A minibinder for a Pedobacter response regulator

A methionine set among leucines on the target's last helix is the landmark of this binding site. The target is a LytR/AlgR family response regulator transcription factor from Pedobacter, possibly a single domain of it, and the binder has 89 residues. All structures and binding outcomes here come from computation, and none has been measured.

Target: MEKTTCLLLDESEKDRASLISLLKAIDFVEIVGSTNNFKEGLTLVNELEPNLLFLDVKGDGAAAYKFIEKIKKQPTIVFLTDDDANVKTFSANRLHYLKKPVTAEGLTFLLNSFQQTHQQLADKMKGLLGQLKLEN

Starting binder: MSEEKLKLENLTDEELLELLKMYIEIERYGGIDEADEFFDLLVKKHGKRVKAILEKELKDLESKKYKSDDPLIITIIIAIIKQMIEEIK

Modelled complex:
């Protein structure tokens, strides 16, 4: 299976380095880039088209949603936050997130659940394609 | 349920919307080749209807975003729908 590509966008050098170290232990992912600002992040996400984007959210998230609006091909977004108010918002909206400090256990659980969900959706879609295709 | 009795040529607008919403949800997980093939098939057979349905959904979501205290998920869905509409000629 092809590796899942990921891009990291977080202002904190310490938090980026920590997440990179954790991701390197996960054999089905590939880090294609990391950055500390939205301008470079937009260029990278649109050029590299990663499967996953780890996106740090500060304050009310206004900068994050403006960034998301500009992405050409939407990745799966995993929000990062150290703020309990953001955790409540993400959970209430069924968004994918990790509360800082990110742990190996939390990251592994999240990514394994993505693998399982992806497989379930692929199986369902293959069934629908077979049902919808007409052979002439 | 949704797997049974679905025929490409006989899809109702409600069934088509349900299938499009499923594709949108898959795109939130980064997309898969099978889903892109599925969307292409819907567009090939029902492109005008698909575009009209997506434009209506976009209008409804833009209205909800304006009113929402938590616009992040709506923003993501809007971005996906705009991407889908742009792919339809």
């Amino acid at each position: 299976m092809e590796k899942t590509t990921c891009l990291l966008l977080d202002e904190s050098e310490k938090d980026r380095a920590s997440l990179i170290s954790l991701l390197k232990a996960i054999d089905f992912v590939e880090i294609v880039g990391s950055t500390n600002n939205f301008k470079e992040g937009l260029t990278l996400v649109n050029e590299l088209e990663p499967n996953l984007l780890f996106l740090d959210v500060k304050g009310d998230g206004a900068a994050a949603y403006k960034f998301i609006e500009k992405i050409k091909k939407q990745p799966t977004i995993v929000f990062l936050t150290d703020d309990d108010a953001n955790v409540k918002t993400f959970s209430a909206n069924r968004l994918h997130y990790l509360k800082k400090p990110v742990t190996a256990e939390g990251l592994t659980f999240l990514l394994n659940s993505f693998q399982q969900t992806h497989q379930q959706l692929a199986d369902k879609m293959k069934g629908l394609l077979g049902q919808l295709k007409l052979e002439n | 349920m949704s797997e049974e009795k679905l025929k490409l040529e006989n899809l109702t607008d409600e069934e088509l919307l349900e299938l499009l919403k499923m594709y949108i949800e898959i795109e939130r997980y980064g997309g898969i080749d099978e889903a892109d093939e599925f969307f292409d098939l819907l567009v090939k057979k029902h492109g005008k209807r698909v575009k009209a349905i997506l434009e209506k959904e976009l209008k409804d979501l833009e209205s909800k975003k304006y009113k929402s205290d938590d616009p992040l998920i709506i923003t993501i869905i809007i971005a996906i729908i705009k991407q889908m509409i742009e792919e339809i000629k």

At the start, binder helices 1 and 2 surround that methionine, target M125, while helix 3 lies against a second patch around target Y65, Q74 and L95. Each candidate mutates the binder and is compared with the reference, the best design so far. Its mutations carry forward only if it becomes the reference.

What does Y29→H do in helix 1?

Prediction: Binding is about the same. Histidine still meets target T117 and L121, but loses tyrosine's contacts with target H96 and F114 and its backbone hydrogen bond to target T76. The position apparently tolerates a smaller, more polar ring.

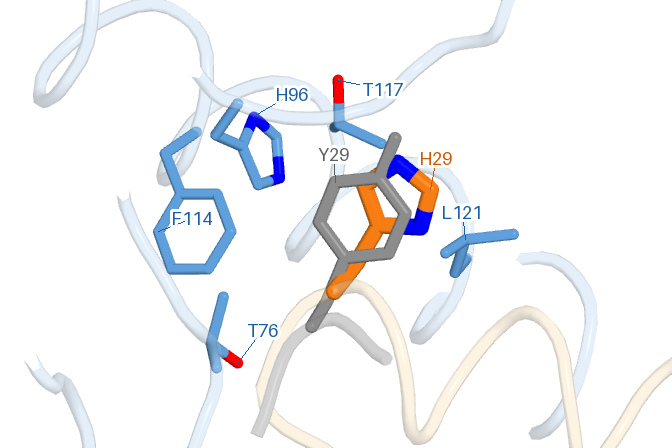
Y29→H near target T76, H96, F114, T117 and L121, with the old side chain gray, the new one orange and target residues blue. Here and below, any dashes link polar atoms that lie close in one sampled model; the discussion ignores those that don't recur across predictions.

How do E3→L, in the N-terminal loop, and E37→I, in helix 2, fare together?

Prediction: The modelled interface holds level. Leucine, like glutamate, only grazes the target's last helix. Isoleucine keeps the contact with target L129 but cannot form the salt bridge to target K133. Binder Y29 also loses its bond to target T76.

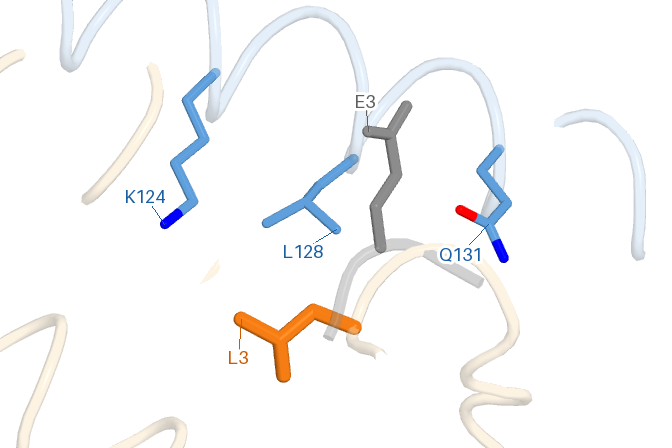
E3→L beside target K124, L128 and Q131.

What if E3→L is paired with L6→S in the same loop?

Prediction: There is no clear gain or loss. Both original residues brush target L128 and Q131, and neither replacement makes a lasting contact, which suggests those light touches matter little.

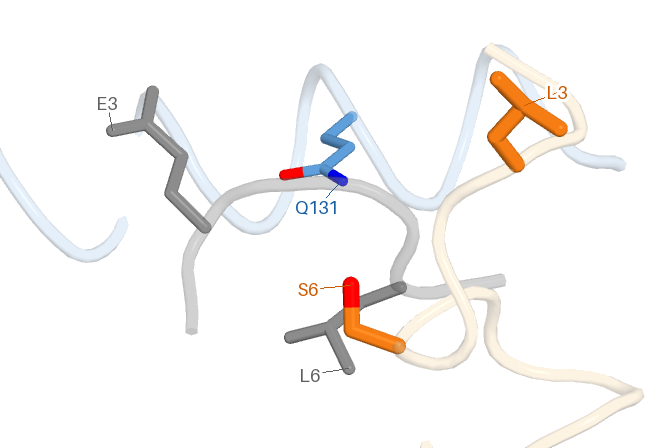
L6→S and E3→L near target Q131, with the old binder overlaid on the new pose.

Does the loop mutation E9→A make a difference?

Prediction: Affinity is essentially unchanged. Neither side chain holds on to the target. The bond from binder Y29 to target T76 disappears again, at no apparent cost.

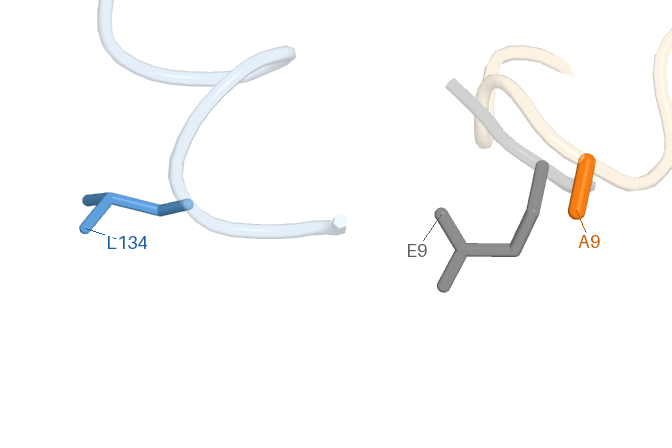
E9→A near target L134.

What happens with K7→Q, also in this loop?

Prediction: The complex is about as stable as before. Neither lysine nor glutamine settles against the target, so the lost charge has no steady partner to miss.

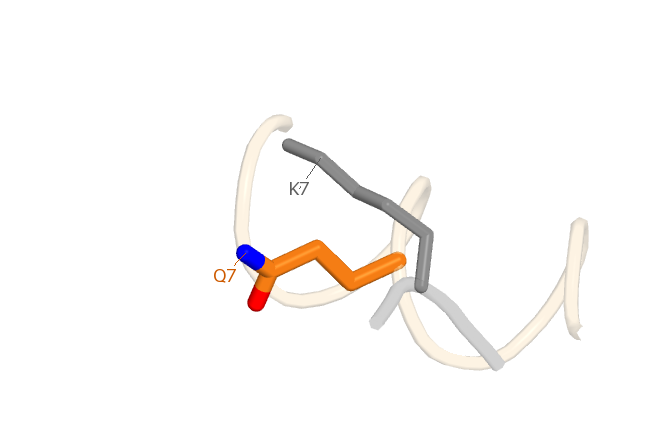
K7→Q, with no target residue near enough to show.

How does the binder respond to K5→N in the loop with E37→D in helix 2?

Prediction: It binds about as well as the reference. Position 5 stays free of the target. The shorter aspartate keeps target L129 but loses the salt bridge to target K133, while binder I76 picks up target I77. As with isoleucine, the bridge looks dispensable.

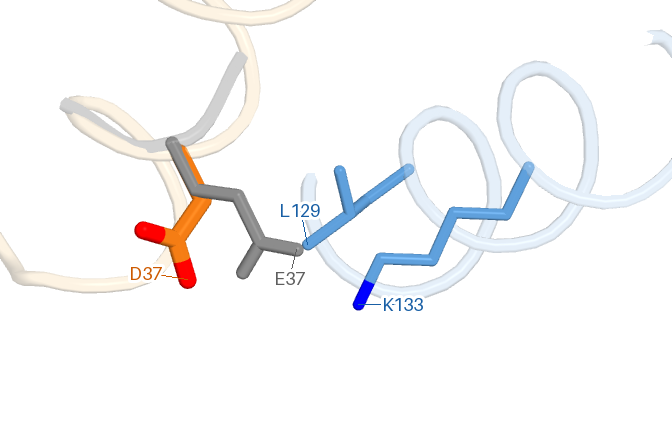
E37→D with target L129 and K133.

What follows from F38→M in helix 2?

Prediction: The modelled interface improves, and this candidate becomes the reference. Phenylalanine lies against target M125, L129 and L132, and methionine keeps M125 and L132. Binder L19 gains target L128, while binder L41 loses target L132 and binder Y29 its bond to target T76. A flexible hydrophobic chain may fit this surface more easily than a rigid ring, though the contacts alone do not explain the gain.

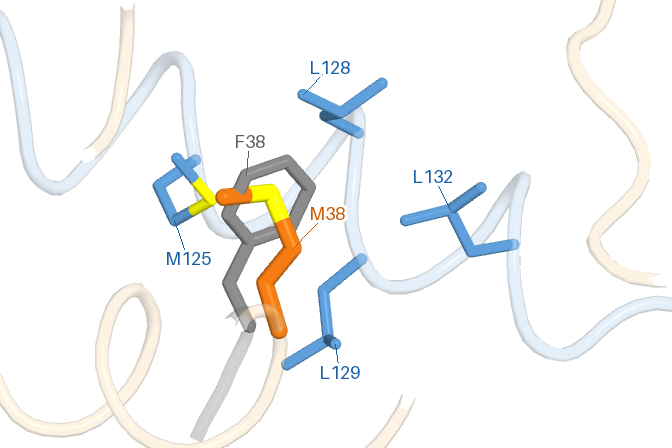
F38→M among target M125, L128, L129 and L132.

What is the effect of D70→Q, in the loop before helix 3?

Prediction: Binding stays comparable. Aspartate hydrogen-bonds to target Y65 and N93 and touches target T89. The longer, neutral glutamine engages only N93, so the charge seems unnecessary.

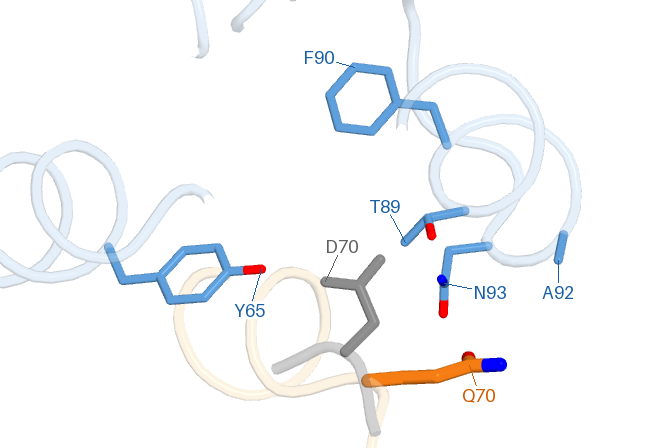
D70→Q near target Y65, T89 and N93.

What about D70→N with I32→L, in the loop after helix 1?

Prediction: The pair is neutral. Leucine retains target H118, L121 and A122 but lets go of target M125, and binder M22 gains target K124. Asparagine keeps target Y65 and T89 but drops the bond to target N93. Each mutation preserves shape or size and most of the contacts.

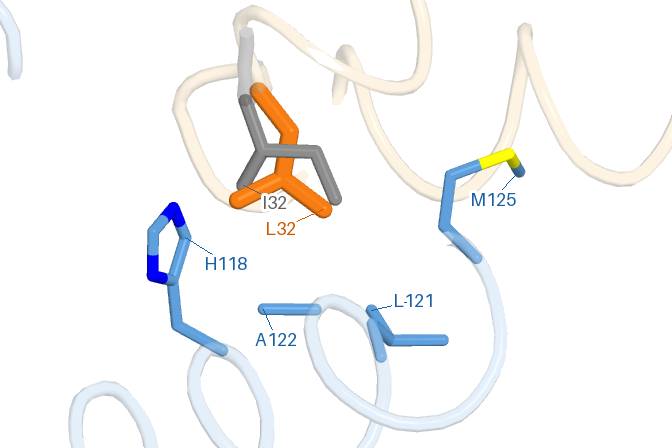
I32→L beside target H118, L121, A122 and M125.

How does A79→H play out in helix 3?

Prediction: The modelled interface neither improves nor deteriorates. Histidine keeps alanine's contact with target Q74 and adds a hydrogen bond to the backbone of target I71. However, binder Q83 shifts its bond from the backbone of target Q74 to that of K72, and binder T75 and I80 lose target I68 and Q74, respectively. The gains and losses may cancel.

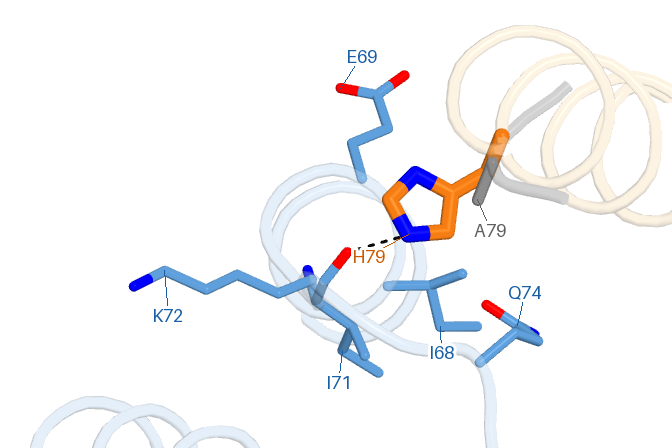
A79→H near target I68, I71, K72 and Q74.

What comes of L19→V in helix 1 with G30→M in the following loop?

Prediction: The candidate binds more weakly and is set aside. The shorter valine no longer reaches target L128. Methionine keeps glycine's backbone bond to target T76 and adds contacts with target T4, N51, L52 and H118. Lost hydrophobic packing or strain in a loop that suits glycine could be responsible, but neither mutation is tested alone.

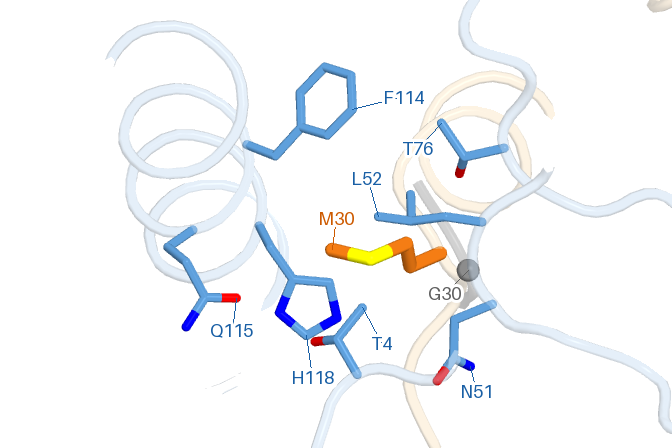
G30→M among target T4, N51, L52, T76 and H118.

How do A79→N and Q83→E fare in helix 3?

Prediction: They stabilize the complex, and both enter the reference. Asparagine adds hydrogen bonds to target Q74 and the backbone of target I68, and binder I76 trades target I68 for Q74. Glutamate, like glutamine, rests against target K73 and bonds to the backbone of target Q74. A compact amide may suit this polar edge better than histidine does, and a negative charge may suit the nearby target lysines, but the credit cannot be divided. Binder E9 also ends up near the like-charged target E135.

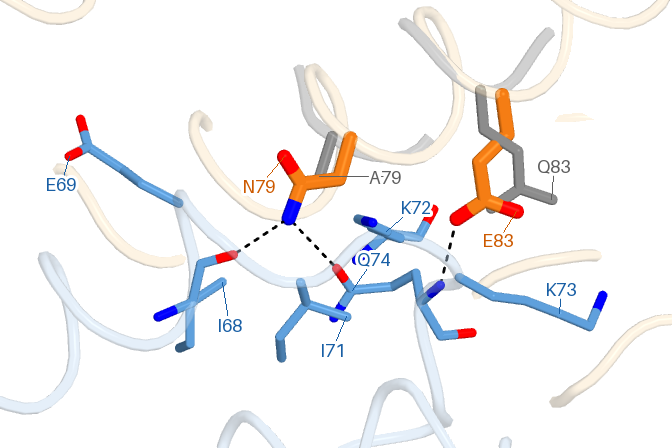
A79→N and Q83→E with target I68, K72, K73 and Q74.

What does E4→I do in the N-terminal loop?

Prediction: Little changes. Glutamate has no stable partner, and isoleucine merely skims target Q131. Binder K7 meets target N136 and binder E9 leaves target E135, consistent with a loose tail.

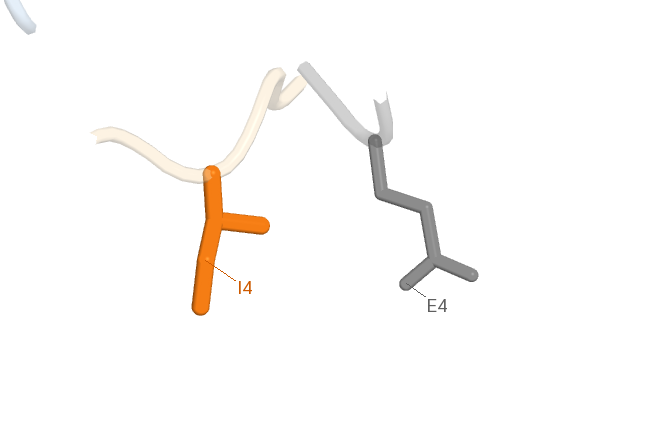
E4→I, with the old binder overlaid on the new pose and no target residue near enough to show.

And if E4→I comes with E25→K in helix 1?

Prediction: Affinity remains similar. Isoleucine makes no lasting contact. Reversing the charge at position 25 breaks a salt bridge with target R94, leaving lysine to brush target L121. Binder I26 and A35 gain target M125, which may compensate.

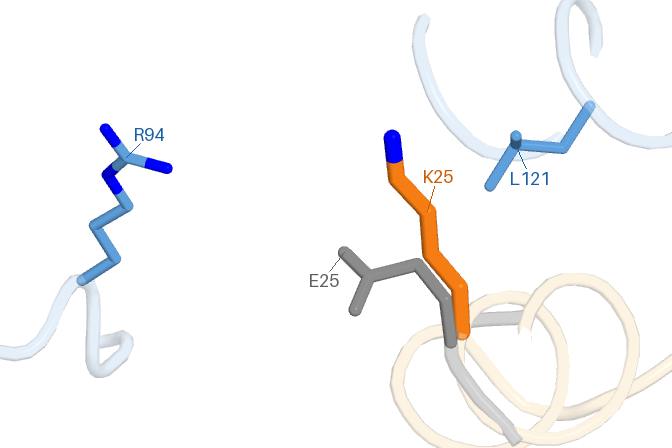
E25→K near target R94 and L121.

What results from E9→Q in the loop and Y29→F in helix 1?

Prediction: The candidate is on a par with the reference. Glutamine removes the like-charge pairing with target E135. Phenylalanine keeps tyrosine's contacts with target H96, F114 and T117, and its backbone bonds to target H118, so the hydroxyl appears optional. The backbones of binder L6 and L8 also bond to that of target L132.

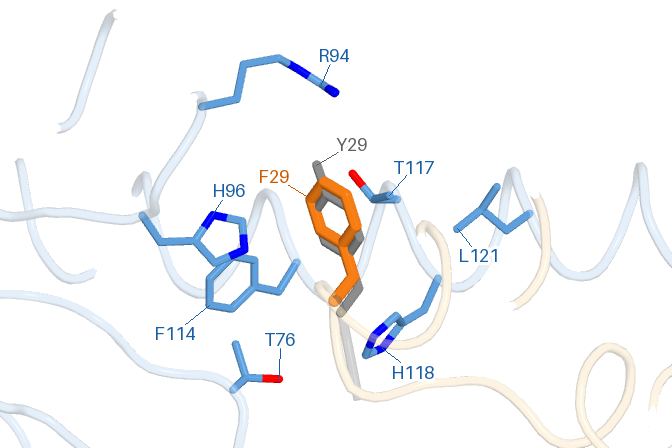
Y29→F among target H96, F114, T117 and H118.

How does helix 3 take I73→Y?

Prediction: Stability is much the same. Isoleucine touches target N93 and L95, and tyrosine keeps only L95. Contacts around target H118 and M125 reshuffle, with no net benefit from the larger side chain.

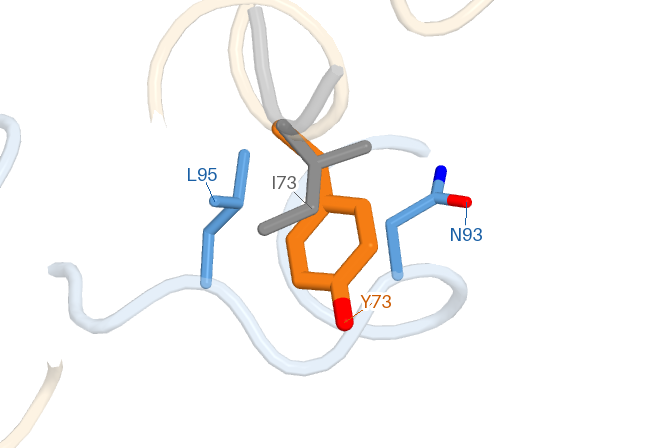
I73→Y beside target N93 and L95.

What do P71→I and T75→V do early in helix 3?

Prediction: The candidate binds more tightly and takes over as the reference. Isoleucine, like proline, lies against target Y65. Valine keeps threonine's contacts with target I68 and E69 and adds Y65. The backbone of binder D69 gains a bond to target N93, while binder D70 and I80 lose target T89 and Q74, respectively. More hydrophobic cover for the tyrosine ring is a plausible cause, though the mutations are only tested together.

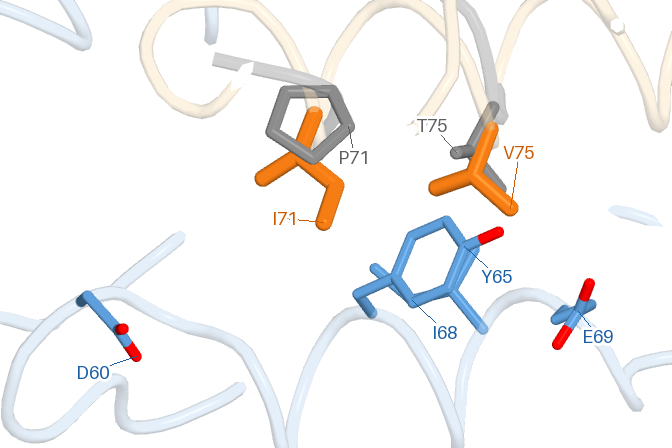
P71→I and T75→V with target Y65, I68 and E69.

What is the outcome of K5→N in the loop with K65→R in helix 2?

Prediction: Binding hardly shifts. Asparagine grazes target Q131, where lysine has no steady contact. Arginine preserves the salt bridge to target E69 and adds a hydrogen bond to target Y65, so either positive residue seems to serve.

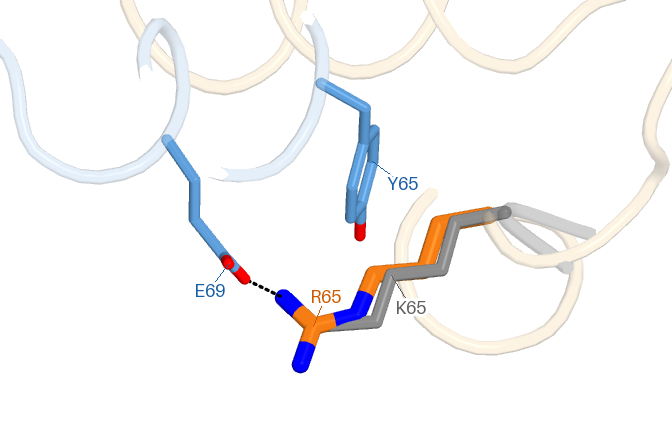
K65→R with target Y65 and E69.

What happens when I32→Y, in the loop after helix 1, joins I73→S in helix 3?

Prediction: The modelled interface deteriorates, so the reference stands. Tyrosine keeps target H118 and A122 and hydrogen-bonds to target K126, but gives up target L121. Serine keeps target L95 and loses target N93. The backbone bonds from binder Y29 to target H118 and from binder D69 to target N93 also vanish. Since leucine at 32 and tyrosine at 73 are tolerated, excess bulk at 32 or too little at 73 may be the cause.

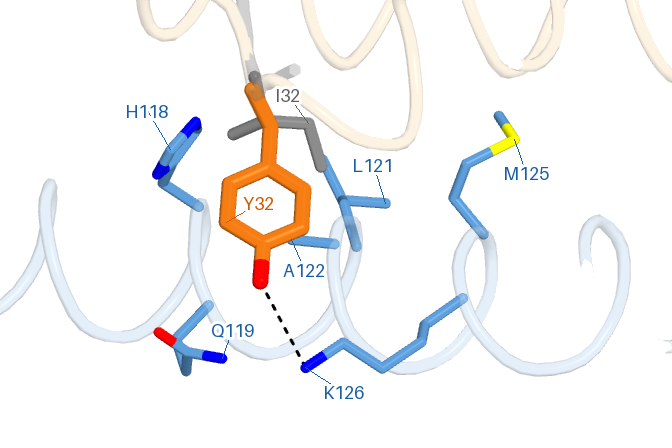
I32→Y near target H118, L121, A122 and K126.

The best design carries F38→M, P71→I, T75→V, A79→N and Q83→E. It shows a large predicted gain over the start, and its interface is modelled with confidence.

Final binder: MSEEKLKLENLTDEELLELLKMYIEIERYGGIDEADEMFDLLVKKHGKRVKAILEKELKDLESKKYKSDDILIIVIIINIIKEMIEEIK

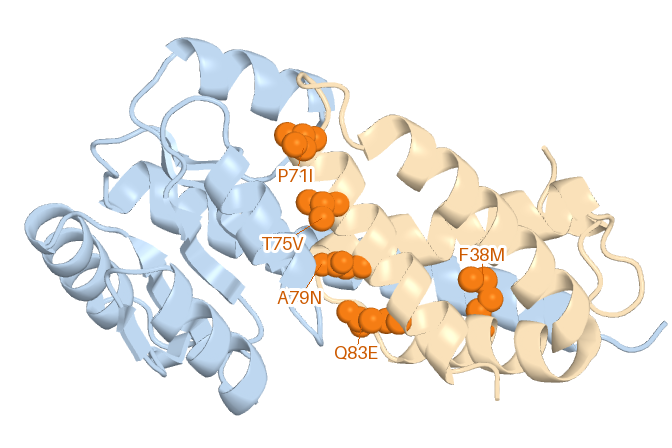
The whole final complex, with the target pale blue, the binder pale orange and the mutated side chains as orange spheres.

The predictions favor hydrophobic cover on two target patches. Along the last helix, binder L19, M22, I26, I32 and M38 meet target L121, M125, L128 and L132, with methionine preferred to phenylalanine at 38 and a ring at 29. In binder helix 3, aliphatic residues at 71, 72, 73, 75 and 76 cover target Y65, I68, F79 and L95. Beside them, asparagine at 79 together with glutamate at 83 is favored for the polar edge at target K73 and Q74.

Mutating the N-terminal loop brings no predicted gain, and the salt bridges from binder 25 and 37 appear expendable. The combinations to avoid, both predicted to bind more weakly, are valine at 19 with methionine in place of G30, and tyrosine at 32 with serine at 73.